Researcher: The target is a DarT domain-containing protein from Pseudomonadota: MATTIQQYALERGIKNLLHFTRESNLNSILQRGLVTRDVLAKEGYSSFNDNVRADYTNAVCLSIGFPNYKMWHGIKQDNVGVDWVIVAVSPSALWTLNCAYCTANAALSSVASIPLMQRQSLSAFQEMYADIPGKERVKLGIADSFPTNPQAEVLMLQGVPKNYIFGVIASTAAQEDRLRGQYPNLKIFMKPGYFSYRSDWSYWKKGV

The starting design is a 78-residue minibinder: SEEREREMEKYLQYLIKLFKVAHEDMNLKEIEGILGHAVQALSDSYFEKLLKNFRKYPQYKKHKKKIEKHIKKAKAKK

The two are predicted to dock like this:
């Protein structure tokens, strides 16, 4: 039985945390790390008087093991022609950085209504891997490291320092070649499947 | 490279399995999205293997004209 976040992450075989983003953002991310919206606003990038939901608008969202393809699909449709990449973050962020564990999309009212502190416990982390009726993990056939719900995410409450970034995932050979030319010292992985659906997507077409 | 070849093989096998278990649950937009990305990510020979496999399914017959048009468009961008 795991007694710590680190022990449980290792038991699950978690090898990466993932952040999808525009390729055009990559240089800034490699220099500054993954920075929260509050820091961007403080530095004068934009002004907000709006209905910023405090939990996830003040955090960087990461997926464990596979990107949130359900959210990403909509964003891709709204931004045709954008080159996308995936930033790979050390799993040690789960137990060395200030983060919260969400069993579904953090914007979902049933998740957002849970006090943030209750989402920072080992129990909250373990709940990301709980069976859901009709979507039991054995039926889904997903890797042990993947959260049950493909929209589950980790909120990095103060972002991710650049030294936690261990590589970048490219979609195509052409993109991989371009990135190697631009960033000769960066570890680049070409993994087209990460840009597609999770294998169990048919279970998740309806509802959460 | 051997690593790229290995990753393309994994992706091909993943897509073959995806269509096998879930093709009846896919609408045309989803099929077009998957095949459009596959055109860009797979070599031509691997994509033709995928397409040959997909052509066996009723969803292909149902939308053949639109699917083939989409593939042609996606190849032109490659």
């Amino acid at each position: 039985m795991a007694t710590t976040i680190q022990q449980y992450a290792l038991e699950r075989g978690i090898k990466n945390l993932l952040h999808f983003t525009r390729e055009s953002n990559l240089n800034s991310i490699l220099q500054r790390g993954l920075v929260t919206r509050d820091v961007l606003a403080k530095e004068g990038y934009s002004s907000f008087n709006d209905n910023v939901r405090a939990d996830y608008t003040n955090a960087v969202c990461l997926s464990i093991g596979f990107p949130n393809y359900k959210m990403w699909h909509g964003i891709k449709q709204d931004n045709v022609g954008v080159d996308w990449v995936i930033v790979a973050v050390s799993p040690s962020a789960l137990w060395t950085l200030n983060c919260a564990y969400c069993t579904a999309n953090a914007a979902l009212s049933s998740v957002a209504s849970i006090p943030l502190m209750q989402r920072q416990s080992l129990s909250a982390f373990q709940e990301m891997y709980a069976d859901i009726p009709g979507k039991e993990r054995v039926k889904l056939g997903i890797a042990d490291s993947f959260p049950t719900n493909p929209q589950a995410e980790v909120l990095m409450l103060q972002g991710v320092p650049k030294n936690y970034i261990f590589g970048v995932i490219a979609s195509t050979a052409a993109q991989e070649d371009r990135l190697r030319g631009q960033y000769p010292n960066l570890k680049i992985f070409m993994k087209p499947g990460y840009f597609s659906y999770r294998s169990d997507w048919s279970y998740w077409k309806k509802g959460v | 490279s051997e690593e790229r070849e290995r990753e393309m093989e994994k992706y091909l096998q993943y897509l073959i399995k995806l269509f096998k278990v879930a093709h009846e649950d896919m609408n045309l937009k989803e099929i077009e999205g998957i095949l459009g990305h596959a055109v860009q990510a797979l070599s031509d020979s691997y994509f033709e293997k995928l397409l040959k496999n997909f052509r066996k399914y009723p969803q292909y017959k149902k939308h053949k004209k639109k699917i083939e048009k989409h593939i042609k468009k996606a190849k032109a961008k490659k």

Where do they meet?

Modeller: Binder helices 1 and 2 face a target surface that includes M190, P192, F195, Y197 and W201, along with charged E176, D177, K191 and K205. All structures and outcomes here are computed, not measured. Each variant is built on and compared with the best design so far, called the reference.

Researcher: Does K to M at position 29 cost us any binding?

Modeller: Yes, predicted binding falls sharply. In helix 2, binder K29 rests against target Q77, whereas the methionine variant cannot be placed reliably on the target. That contact alone doesn't explain so large a loss.

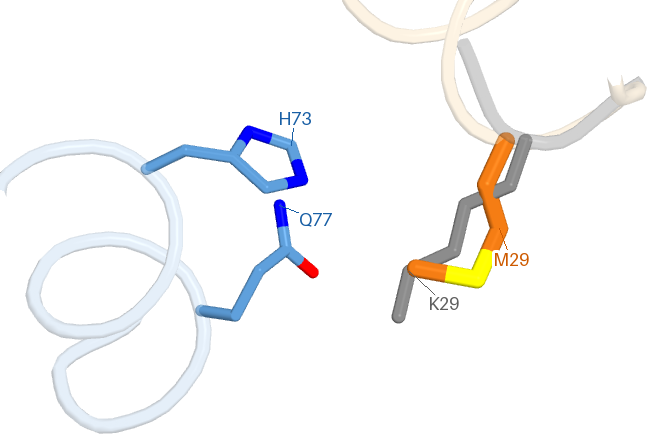
K to M at position 29, overlaid on the reference pose near target H73 and Q77, with the old side chain gray, the new one orange and target residues blue. The close-ups each come from a single predicted structure, whose polar contacts are dashed; the description keeps to bonds found in a majority of the models.

Researcher: Can E to I at position 7 be regarded as beneficial?

Modeller: No, it is predicted to be highly detrimental. Binder E7, in helix 1, forms a salt bridge with target K191. Isoleucine cannot pair with that charge, which may be why no dependable binding arrangement emerges.

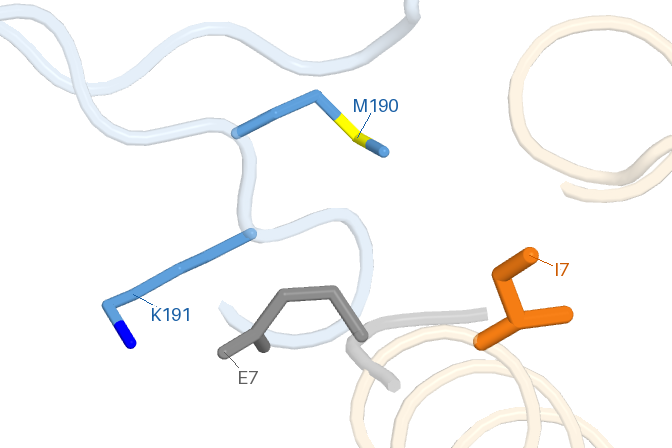
E to I at position 7, overlaid on the reference pose near target M190 and K191.

Researcher: Quick check on D to W at position 25: gain, loss, or wash?

Modeller: A predicted loss. At the end of helix 1, binder D25 touches target S202 and hydrogen-bonds through its backbone to target K205. Tryptophan keeps that bond but leans against K205 instead of S202, so its bulk may fit poorly here.

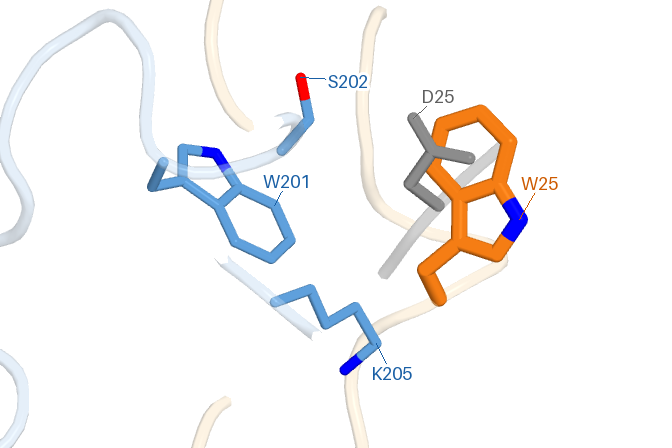
D to W at position 25, with target W201, S202 and K205.

Researcher: After D to K at position 25, how well does the binder bind?

Modeller: Probably about as well as before, by prediction. Lysine loses the contact with target S202 but retains the backbone bond to K205. Reversing the charge apparently matters little, and D25 stays.

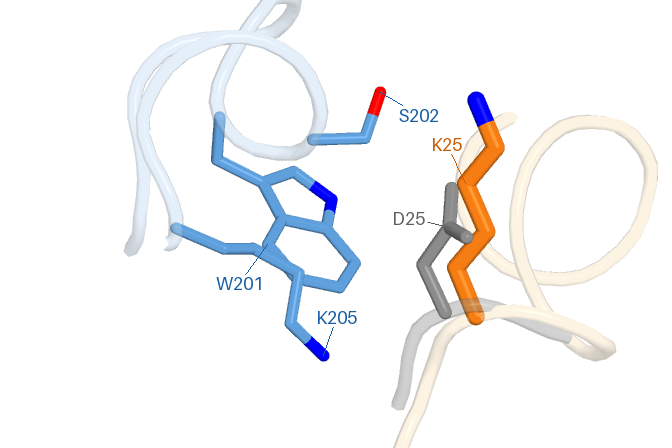
D to K at position 25, with target W201, S202 and K205.

Researcher: Would the variant with K to Y at position 29 bind better or worse than the reference?

Modeller: Neither; computed binding is about the same. Tyrosine keeps lysine's contact with target Q77 and adds H73, so a positive charge seems unnecessary here. The starting design remains the reference.

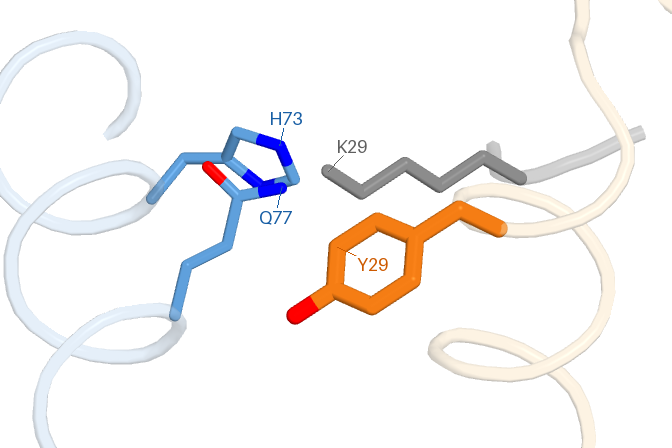
K to Y at position 29, with target H73 and Q77.

Researcher: Does A to H at position 22 lose or gain affinity?

Modeller: It gains predicted affinity. Binder A22, in helix 1, touches only target W201. Histidine also reaches D200 and S202, hydrogen-bonding to S202 and the S199 backbone, while binder L18 gains contact with target S199. A ring with polar nitrogens plausibly suits this loop by combining packing with hydrogen bonds. H22 joins the reference.

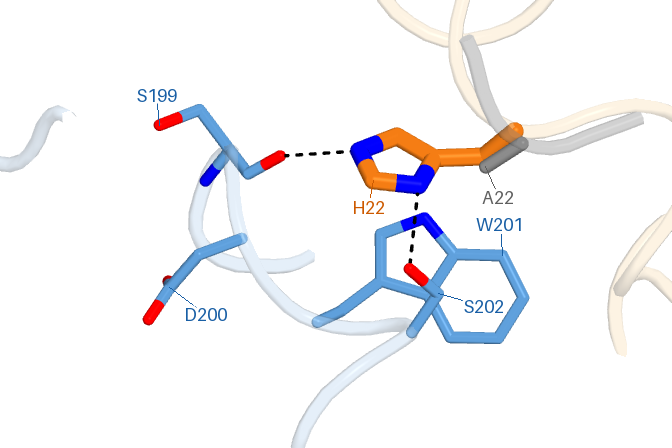
A to H at position 22, with target S199, D200, W201 and S202.

Researcher: Does Y to H at position 11, together with K to Y at position 29, cost us anything?

Modeller: Yes, a great deal of predicted binding. In helix 1, H11 still meets target P192 and G193, while Y29 keeps the reference's hydrogen bond to target Q77 and adds contact with H73. Binder H37 gains a bond to target S171, but binder L18 and H22 lose target S199 and D200, respectively. Since Y29 alone is neutral in the starting design, I suspect the smaller, more polar H11, though it isn't isolated.

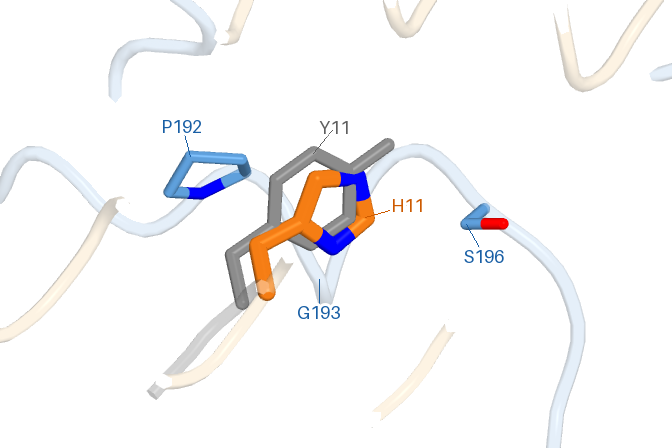
Y to H at position 11, with target P192, G193 and S196.

Researcher: Is H to Y at position 37 beneficial for engaging the target?

Modeller: No, it is modelled as strongly detrimental. Binder H37, in helix 2, lies against target P192 and F195. Tyrosine keeps F195 and hydrogen-bonds to S171 but leaves P192, and binder H22 loses target D200. The new bond apparently cannot make up for the longer side chain's altered packing.

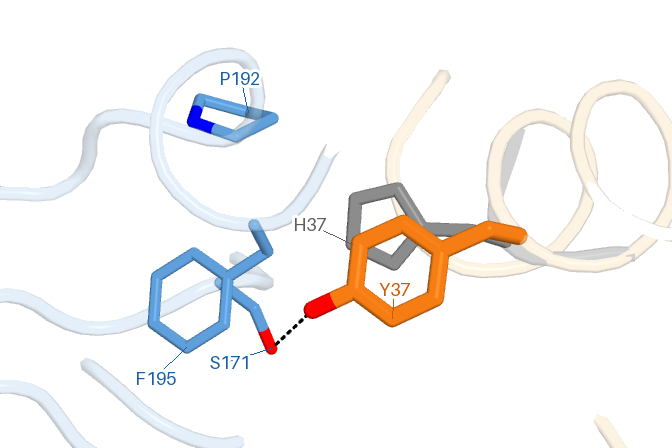
H to Y at position 37, with target S171, P192 and F195.

Researcher: R to L at position 4, plus K to Y at position 29: gain, loss, or wash?

Modeller: A large predicted loss. In helix 1, leucine preserves arginine's contacts with target A173 and M190 but forfeits its salt bridges to E176 and D177. Y29 touches target H73 and Q77 without lysine's hydrogen bond. Binder S1 and E3 gain hydrogen bonds, while contacts with target S199 and D200 thin out. The missing salt bridges are a likely cause, although the paired edits leave that uncertain.

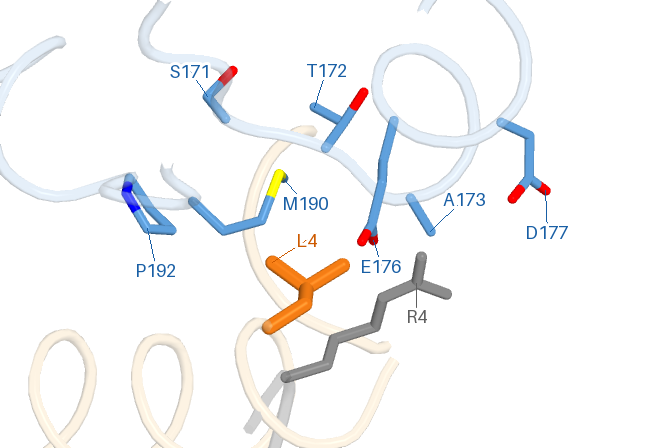
R to L at position 4, with target residues including A173, E176, D177 and M190.

Researcher: How well does the binder bind after A to M at position 41?

Modeller: Far less well, according to the prediction. Binder A41, in helix 2, sits against target P192. Methionine additionally reaches S171, but binder Y14, H22 and D25 each lose an interaction with the target loop around W201. Extra bulk here may shift the binder out of position.

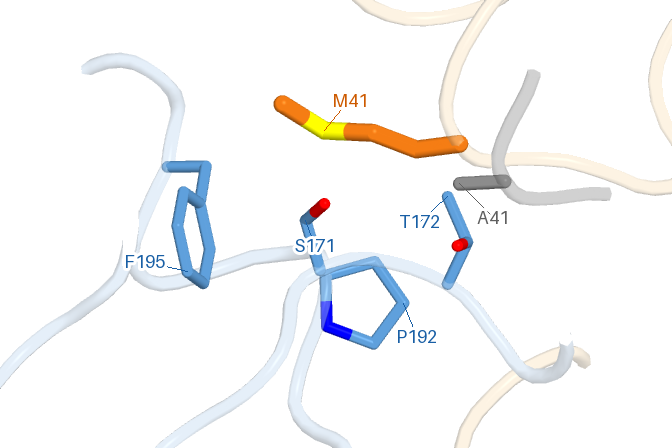
A to M at position 41, with target S171, T172, P192 and F195.

Researcher: Would the variant with D to Q at position 25 bind the target better or worse than the reference?

Modeller: Neither; binding is expected to stay about level. Glutamine reproduces aspartate's contact with target S202 and its backbone bond to K205, again suggesting that the charge is dispensable. The reference keeps D25.

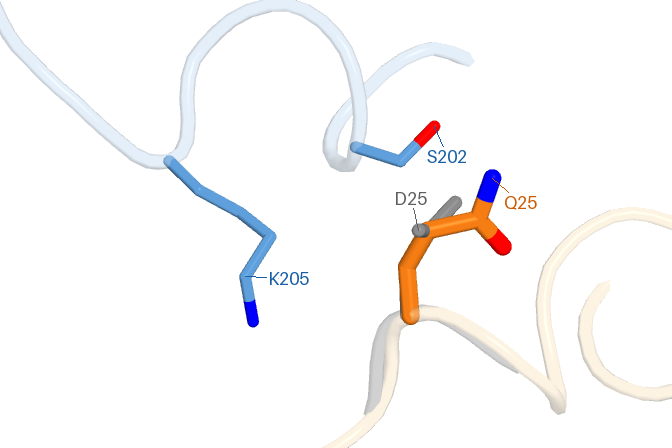
D to Q at position 25, with target S202 and K205.

Researcher: Does the variant with Y to F at both positions 11 and 14 lose or gain affinity?

Modeller: It gains computed affinity. Both helix 1 rings keep their packing, F11 on target P192 and G193, and F14 on S199, although Y14's hydrogen bonds to the target Y197 and S199 backbones disappear. Binder H37 gains a bond to target S171, while binder L18 and E30 lose target S199 and Y197, respectively. Less polar rings may suit this surface, but neither edit can take the credit alone. Both carry forward.

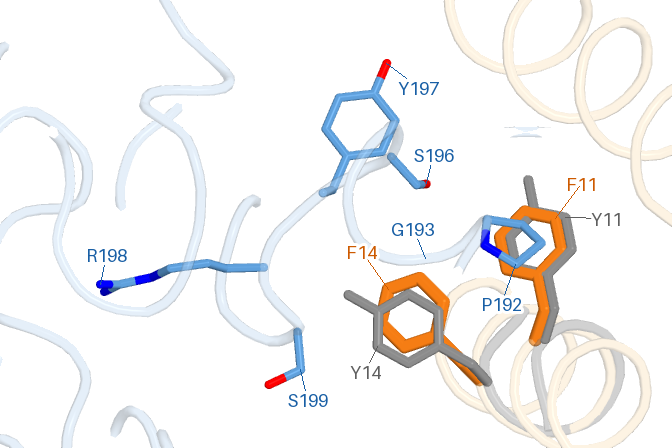
Y to F at positions 11 and 14, with target residues including P192, G193, Y197 and S199.

Researcher: Is there a cost to F to D at position 11 combined with A to V at position 41?

Modeller: Yes, modelled binding drops steeply. Both original residues touch target P192, and the variant has no trustworthy placement. Aspartate puts a charge where a nonpolar ring sits, and branched valine could crowd the proline. Either or both could be responsible.

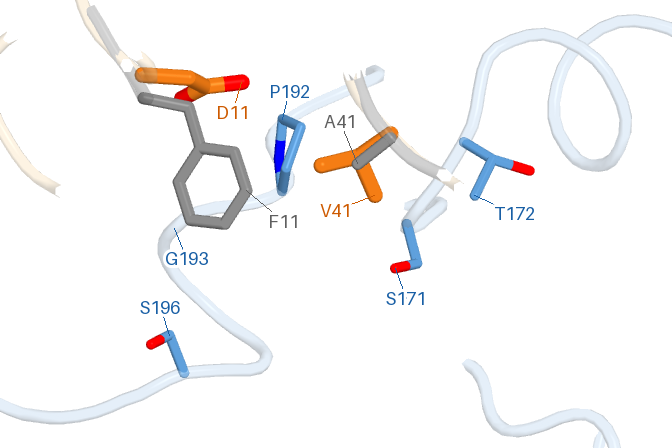
F to D at position 11 and A to V at position 41, overlaid on the reference pose near target S171, P192 and G193.

Researcher: Can F to Y at position 11, with K to I at position 61, be considered beneficial?

Modeller: No, the pair lowers predicted binding. Y11 retains target P192 and G193, but binder H37 loses target F195 and trades its S171 hydrogen bond for simple contact. Position 61, in helix 4, has no consistent target contact with either side chain. The restored hydroxyl may be unfavorable, though an indirect effect of I61 remains possible.

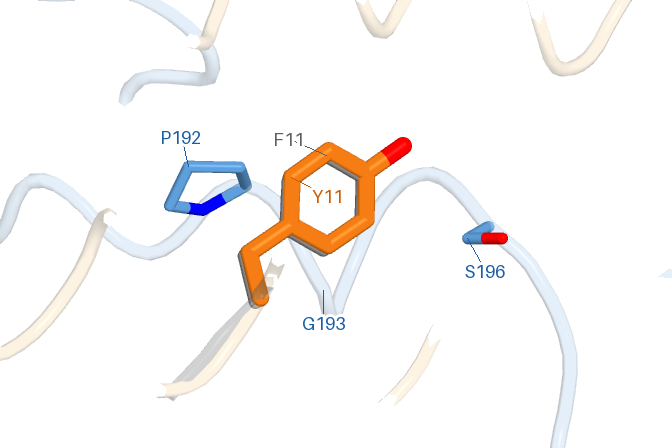
F to Y at position 11, with target P192, G193 and S196.

Researcher: And L to F at position 18: gain, loss, or wash?

Modeller: A predicted gain. Binder L18, in helix 1, touches target W201. Phenylalanine spans both Y197 and W201, and binder F11 picks up target S196. The larger ring probably fills the space by these aromatic side chains more fully. F18 is kept.

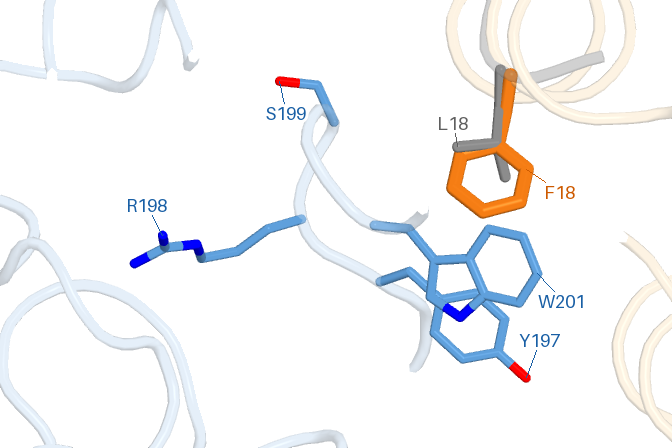
L to F at position 18, with target Y197, R198, S199 and W201.

Researcher: Which design is best overall?

Modeller: The one combining F11, F14, F18 and H22, which has a confidently modelled interface and is predicted to bind far better than the start: SEEREREMEKFLQFLIKFFKVHHEDMNLKEIEGILGHAVQALSDSYFEKLLKNFRKYPQYKKHKKKIEKHIKKAKAKK

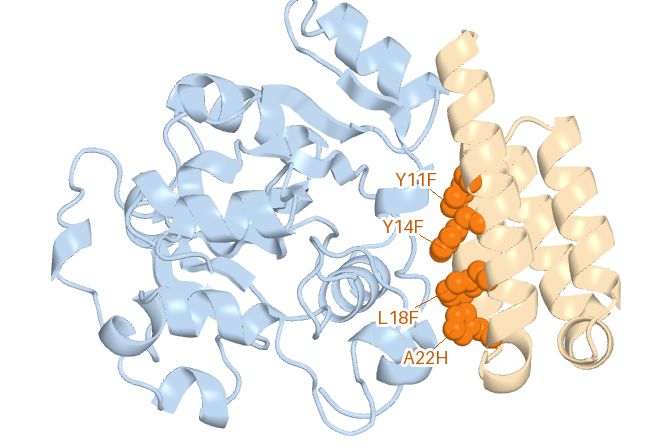
The whole final complex, with the target pale blue, the binder pale orange and side chains that differ from the start as orange spheres.

Researcher: What does this target want from a binder?

Modeller: The predictions favor nonpolar aromatic rings along helix 1, with F11 against target P192 and G193, F14 against S199, and F18 against Y197 and W201. They also favor histidine at binder position 22, where it can hydrogen-bond to the target loop. Charge pairing appears worth preserving, binder R4 with target E176 and D177, and binder E7 with target K191. In helix 2, the predictions favor H37 and a small A41 beside target P192.

Binder position 25 tolerates lysine or glutamine, and position 29 tolerates tyrosine, without predicted gain. The predictions argue against tryptophan at 25, methionine at 29 or 41, tyrosine at 37 and, less certainly, more polar residues at 11. They favor added contacts chiefly where the existing packing largely survives.